A site built mostly from helices sets a binder a mixed chemical problem. Here, hydrophobic side chains lie among charged and polar ones, so a binder has to cover the oily surface without burying polar groups that have no partner. The target is an EscE/YscE/SsaE family type III secretion system needle protein co-chaperone from Endozoicomonadaceae, and the binder is a nanobody.

Target sequence: MGKINNQTSQEEIKISELEERLIHDQSSDFRDHLMSQLFDQLIKLKNLRNKGMSPEEYNRIESLILAVSAAGETVSKAWDKHHKKSLQPSI

Starting nanobody: QVQLQESGGGLVQAGGSLRLSCAASGYPVSKLIMGWYRQAPGKEREFVAAINNFGQTAYADSVKGRFTISRDNAKNTVYLQMNSLKPEDTAVYYCAAVDWYDPSIEYWGQGTQVTVSS

Predicted starting complex, target first:
Amino acid sequence: MGKINNQTSQEEIKISELEERLIHDQSSDFRDHLMSQLFDQLIKLKNLRNKGMSPEEYNRIESLILAVSAAGETVSKAWDKHHKKSLQPSI
Amino acid sequence: QVQLQESGGGLVQAGGSLRLSCAASGYPVSKLIMGWYRQAPGKEREFVAAINNFGQTAYADSVKGRFTISRDNAKNTVYLQMNSLKPEDTAVYYCAAVDWYDPSIEYWGQGTQVTVSS
Repeated sequence: MGKINNQTSQEEIKISELEERLIHDQSSDFRDHLMSQLFDQLIKLKNLRNKGMSPEEYNRIESLILAVSAAGETVSKAWDKHHKKSLQPSI
Repeated sequence: QVQLQESGGGLVQAGGSLRLSCAASGYPVSKLIMGWYRQAPGKEREFVAAINNFGQTAYADSVKGRFTISRDNAKNTVYLQMNSLKPEDTAVYYCAAVDWYDPSIEYWGQGTQVTVSS
């Protein structure tokens, strides 16, 4: 029995599909695309912060900044897992 | 931890060019989001340009097409090339650094004055 061969066209992007695309991303083009989108969002969120903002709005923006950071970490680590051959601990 | 030192500011005539440098120590610029912000007297600090650890860039609309951010990892230095300068570009320019994975912590330089005369 092969792996996942009965999927339908209504499939949404999922964590396993995202990781699988990153596995095949030898040139890093897909990783770079995702990181570019996340980078643009991070900059926009940081620039929305200003002194006239309510504490509630500021905290919401801070939470979104942390979420974008976590997403970037996930993408980067998933890519590294499959494309970095060795990790040499210090001797 | 990260220490940032700007240089290259000065007086320049409108239409001229200037290149700012930001030398970093304590951490590789290749692992940080590096950026430039500016503040004119009586105004809030505003975003100018940023470059992330993958080399991707972002610019404020007011400087697109005139300013270029770049990075030299061997020198641990970030640059801002400013062309077609206008009097409204007059400000103190600050280098900033943010770790993507801890974005609430921001590192700032002391700033360098850029004055554009008409």

All structures and binding effects here are computed, and would take experiments to confirm. Numbering runs sequentially along each chain, without an antibody scheme.

At the start, the nanobody's CDR1 and CDR2 loops gather around target F39. In CDR3, W100 and P103 lie against the target's helices, while E106 forms salt bridges with target K46 and R49. Each round is compared with the reference, the best design so far.

## Round 1: F54Y, S104T

The replacements F54Y and S104T make the nanobody more likely to bind, by the model. Y54 keeps the ring's packing against target R31 and M35 and adds a hydrogen bond to S76. T104 trades serine's hydrogen bond with target E62 for packing against E62 and L66. Either change could explain the gain, and both enter the reference.

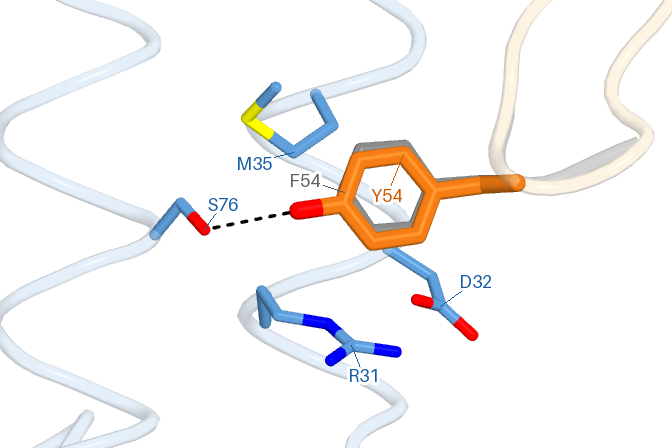
F54Y beside target R31, M35 and S76, with the old side chain gray, the new one orange and target residues blue. The close-ups each come from a single predicted structure, whose polar contacts are dashed; some don't hold up in repeat predictions, and the text doesn't count them.

## Round 2: A50G, D102E, P103L

With A50G, D102E and P103L, the model finds binding far less likely. In the reference, A50 touches target F39, while P103 rests on target I65, L66 and S69. The variant cannot be placed reliably, so its contacts are unknown. Losing proline's rigidity may unsettle CDR3.

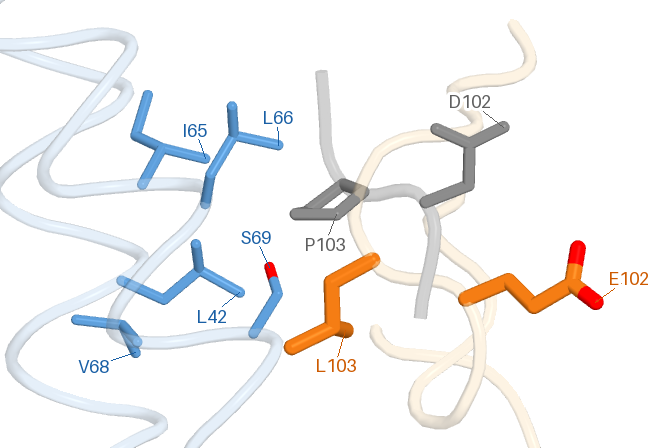
P103L and D102E with target I65, L66 and S69.

## Round 3: N52D, W100F, Y101H

Combining N52D, W100F and Y101H gives a design far less likely to bind, by the model. No dependable pose emerges. The reference's W100 spans target M35, L38, F39, L42, S69 and G72, a surface that phenylalanine may be too small to cover. N52D also introduces charge at a position facing target F39.

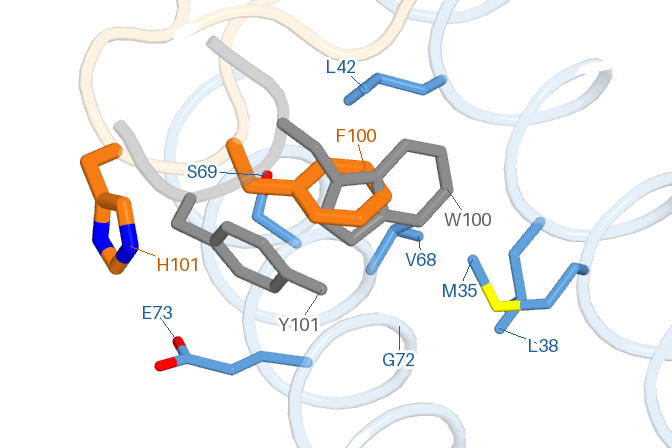
W100F and Y101H with target M35, L42, S69 and E73.

## Round 4: Y54R, W100Y

Y54R with W100Y sharply lowers the modelled likelihood of binding, and the complex's geometry becomes uncertain. Arginine might be repelled by target R31, and tyrosine offers less hydrophobic surface than tryptophan, but both explanations are inferences.

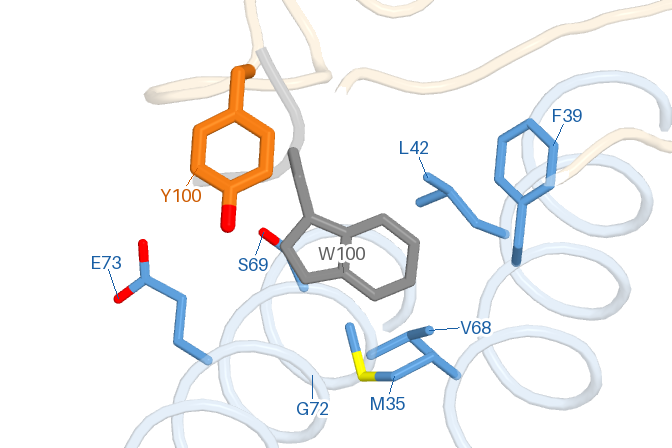
W100Y amid target M35, F39, L42 and S69.

## Round 5: Y54F, W100Y

Paired with Y54F, W100Y again leaves the design far less likely to bind in the model. Y100 keeps the backbone hydrogen bond to target S69 but loses tryptophan's broad packing, suggesting that a single ring cannot substitute. F54 also gives up the hydrogen bond to target S76, so the cost may be shared.

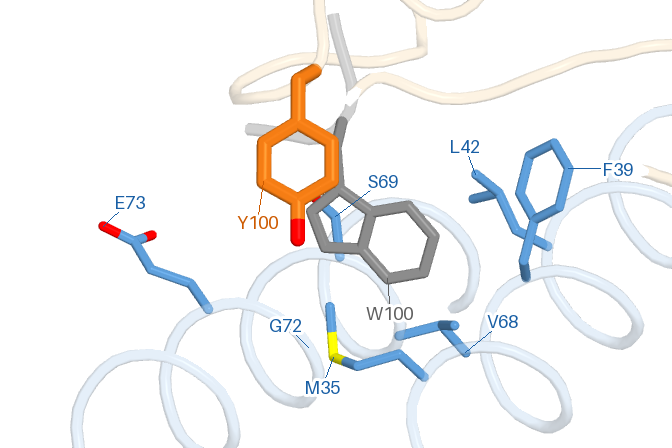
W100Y with target M35, F39, S69 and G72.

## Round 6: V98D, P103V, T104S

The model rates the combination of V98D, P103V and T104S much less likely to bind. D98 gains a salt bridge with target K46. However, V103 retains only target I65 among proline's partners, and S104 makes no steady contact. Binder Q56 also loses its hydrogen bond to the backbone of target S36. The new charge pair apparently cannot repay these losses.

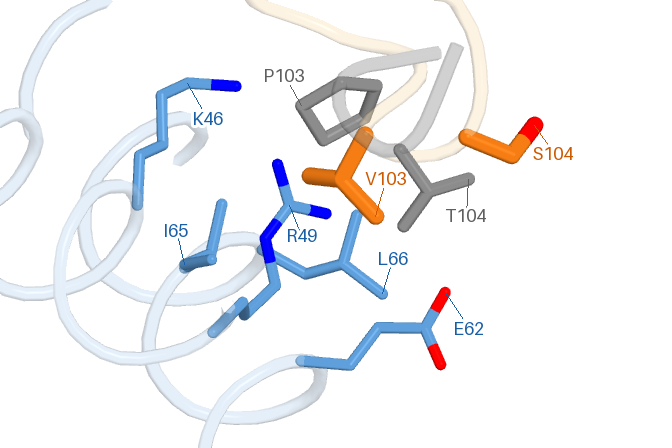
P103V and T104S near target K46, E62, I65 and L66, with the old binder laid onto the new pose.

## Round 7: Y54D, D102S

After Y54D and D102S, predicted binding is far less likely. The model settles on no clear arrangement. D102 has no steady target contact in the reference, so losing the Y54 ring is the more obvious explanation, though D102 could help shape its loop.

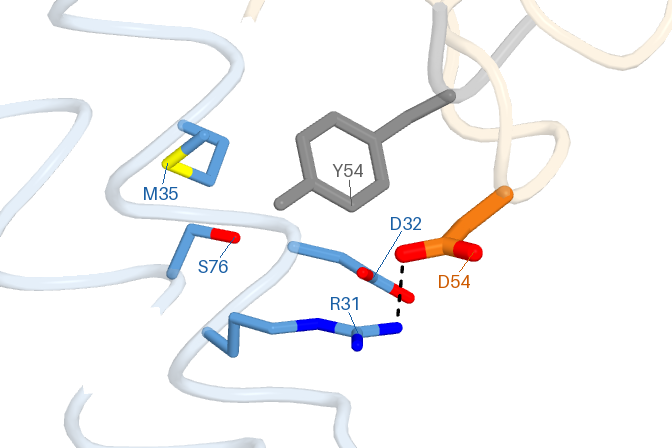
Y54D beside target R31, D32, M35 and S76.

## Round 8: V98T, D99T, I105T

Three threonine replacements, V98T, D99T and I105T, raise the modelled likelihood of binding. The contacts do not readily explain why: T98 only grazes target K46, and positions 99 and 105 have no steady target partner before or after. Elsewhere, binder W100 gains packing against target E73, while binder A58 eases off target F39. All three replacements join the reference.

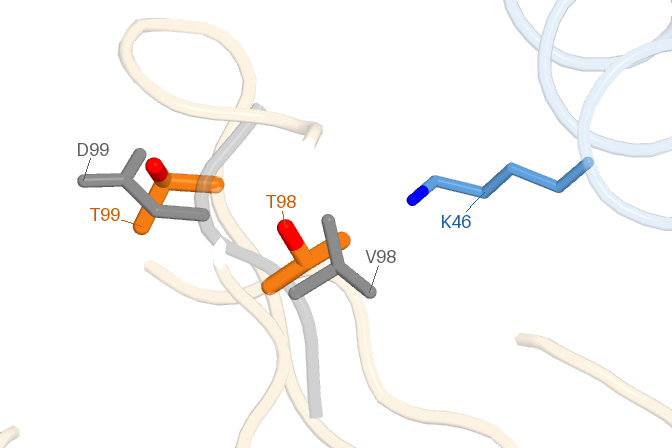
V98T and D99T with target K46.

## Round 9: A50I, A58P, Y101W

A variant carrying A50I, A58P and Y101W is far less likely to bind, by the model, and has no trustworthy pose. The small A50 already meets target F39 and I43, so isoleucine may crowd them. Proline could distort the binder's strand, and tryptophan adds bulk where Y101 only skims the target.

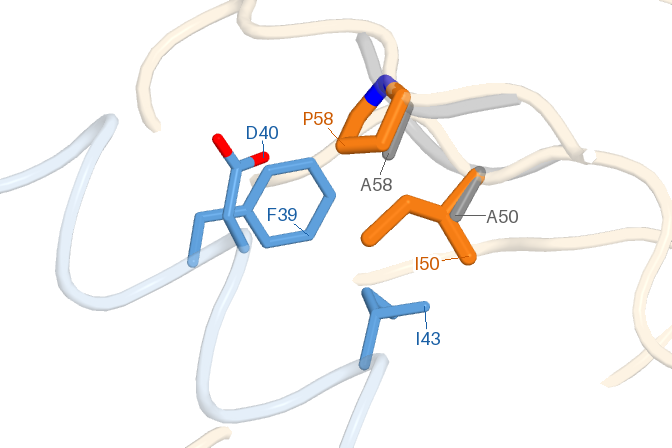
A50I and A58P near target F39, D40 and I43, with the variant laid onto the earlier design's pose.

## Round 10: A50M, W100Y

A50M and W100Y together make binding much less likely in the model. M50 reaches the same target residues as alanine, F39 and I43. Y100 keeps its backbone hydrogen bond to target S69, but its packing shrinks to target M35 alone. This again points to the value of tryptophan's larger ring system.

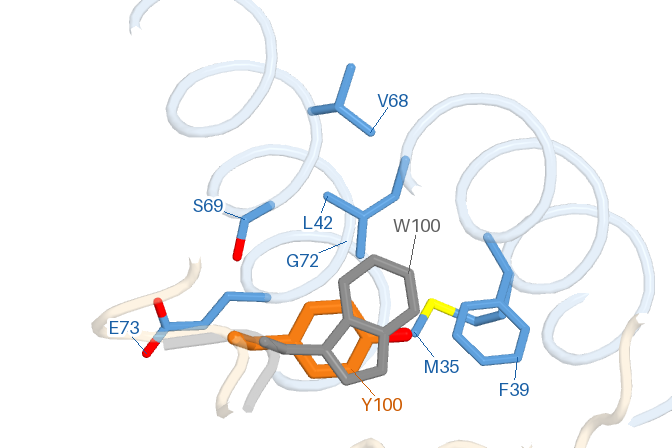
W100Y with target M35, F39, L42 and E73.

## Round 11: A58V, Y101K, T104I

With A58V, Y101K and T104I, the nanobody is more likely to bind, by the model. V58 packs against target F39, D40 and I43, which alanine only brushes, although binder A50 loses its contact with F39. I104 adds target I65 to its partners E62 and L66, while K101 stays as peripheral as tyrosine. Modestly larger hydrophobic side chains plausibly fill spare room. This variant becomes the reference.

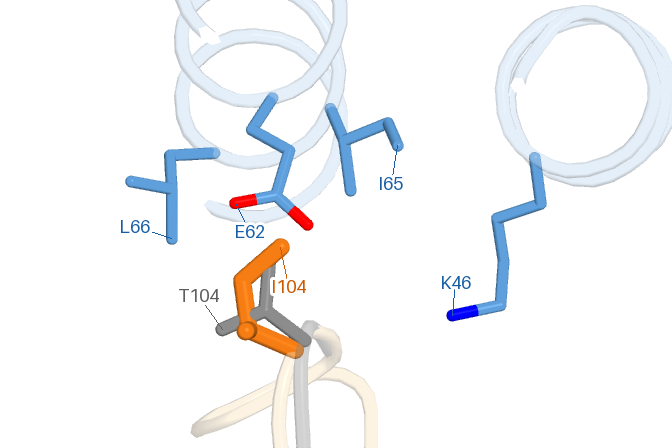
T104I beside target E62, I65 and L66.

## Round 12: I33F, A50I, I51T

Introducing I33F, A50I and I51T greatly reduces the predicted chance of binding. F33 adds contact with target L42 and I50 with target F39, while position 51 remains marginal. Yet binder Q56 loses its hydrogen bond to the backbone of target S36. Extra bulk may shift CDR2, so more contact need not mean a better fit.

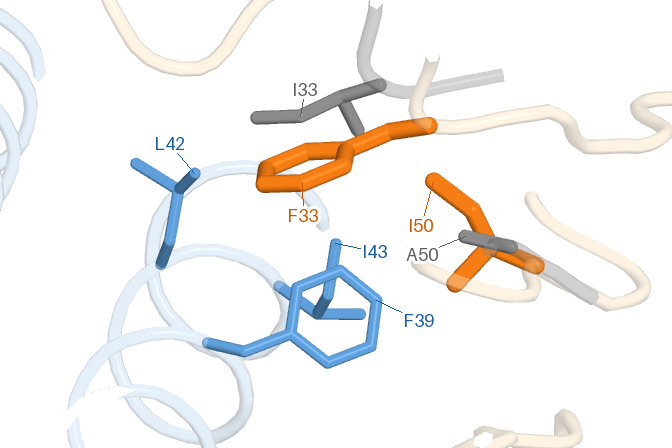
I33F and A50I with target F39, L42 and I43.

## Round 13: T98D, P103V, E106P

T98D, P103V and E106P leave the design less likely to bind, by the model. D98 forms a salt bridge with target K46, and V103 keeps the backbone hydrogen bond to that lysine while exchanging target L66 for L42. P106 loses glutamate's salt bridges with target K46 and R49, which the aspartate seems unable to make up for.

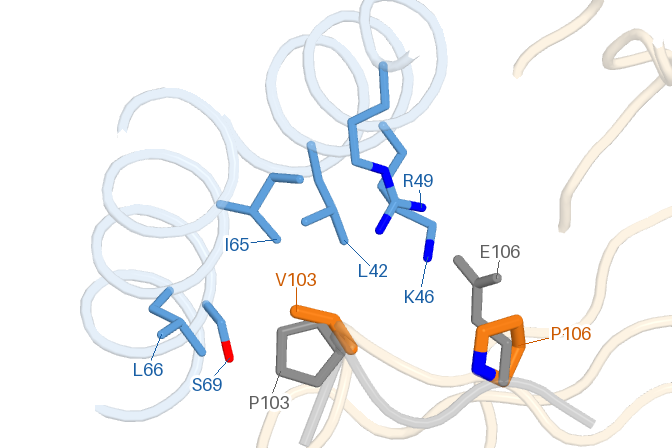
P103V and E106P with target L42, K46, R49 and L66.

## Round 14: N52D, E106F

The model judges N52D with E106F far less likely to bind. F106 lies against target K46 but cannot form salt bridges. D52 still meets target F39, probably at a cost for shielding its charge from water. Binder Q56 also loses its hydrogen bond to the backbone of target D32.

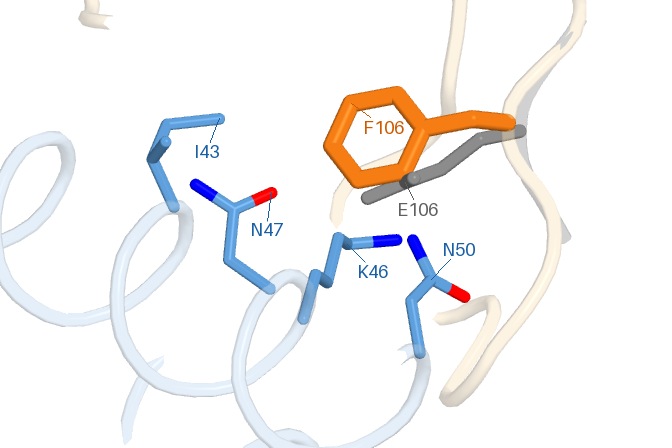
E106F near target K46, N47 and N50, with the old binder laid onto the new pose.

## Round 15: Y54D, P103H

Binding becomes far less likely in the model with Y54D and P103H. Without a reliable pose, only the old contacts offer clues. Aspartate removes the ring that covers target R31 and M35, and histidine may fit poorly where compact proline meets target I65 and L66.

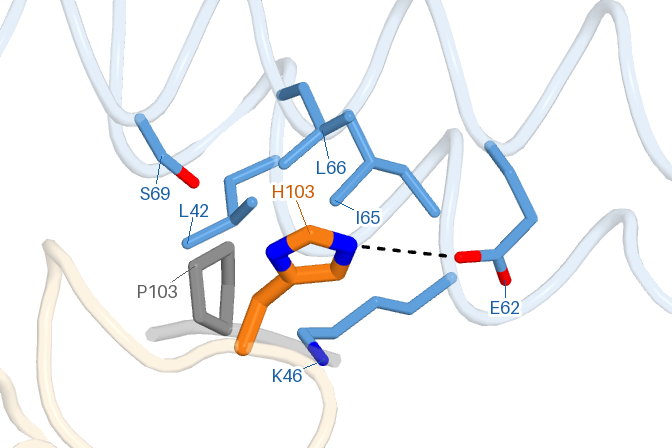
P103H with target K46, I65, L66 and S69.

## Round 16: Y54W, Q56H, I104M

Y54W, Q56H and I104M yield a nanobody less likely to bind, by the model. W54 touches target S76 without tyrosine's hydrogen bond. H56 keeps the hydrogen bond to the backbone of target D32 but loses the one to S36. M104 has the same partners as isoleucine, so the missing hydrogen bonds are a plausible cause.

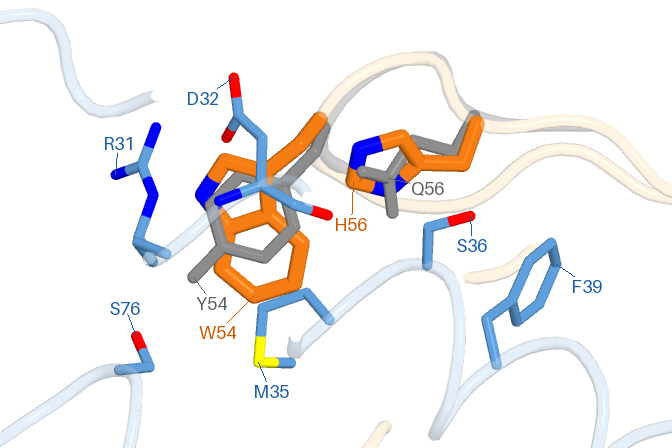
Q56H and Y54W with target D32, M35, S36 and S76.

## What this target wants

The best design is the reference from round 11, which the model finds far more likely to bind than the start. It carries F54Y, A58V, V98T, D99T, Y101K, S104I and I105T.

Final nanobody: QVQLQESGGGLVQAGGSLRLSCAASGYPVSKLIMGWYRQAPGKEREFVAAINNYGQTVYADSVKGRFTISRDNAKNTVYLQMNSLKPEDTAVYYCAATTWKDPITEYWGQGTQVTVSS

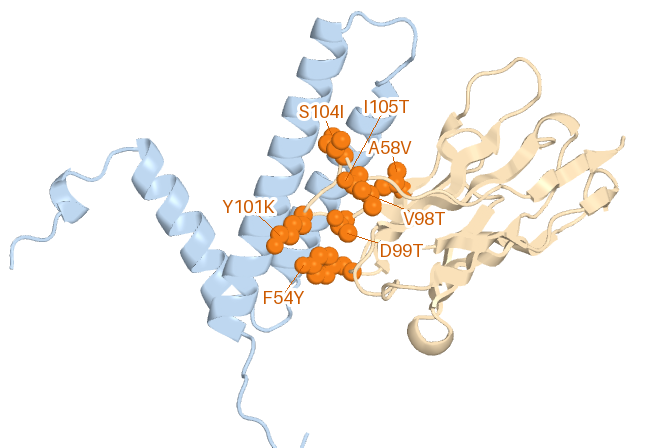
The final complex, with the target pale blue, the binder pale orange and side chains that differ from the start as orange spheres.

Every round changes several residues, so preferences at single positions remain inferences. The predictions favor a hydrophobic core of binder W100 across target M35, L38, F39 and L42, with rigid P103 and branched I104 against target I65 and L66. Around target F39 and I43, they favor modest, uncharged binder side chains: I33, A50, N52 and V58, beside the framework's aromatic F47.

At the edges, they favor matched polar groups: Y54 hydrogen bonding to target S76, Q56 to the backbone of target D32 and S36, and acidic E106 pairing with target K46 and R49.

The changes to avoid, by these predictions, are smaller rings at binder position 100, bulk at 50, charge at 52 or 54, and loss of P103 or E106.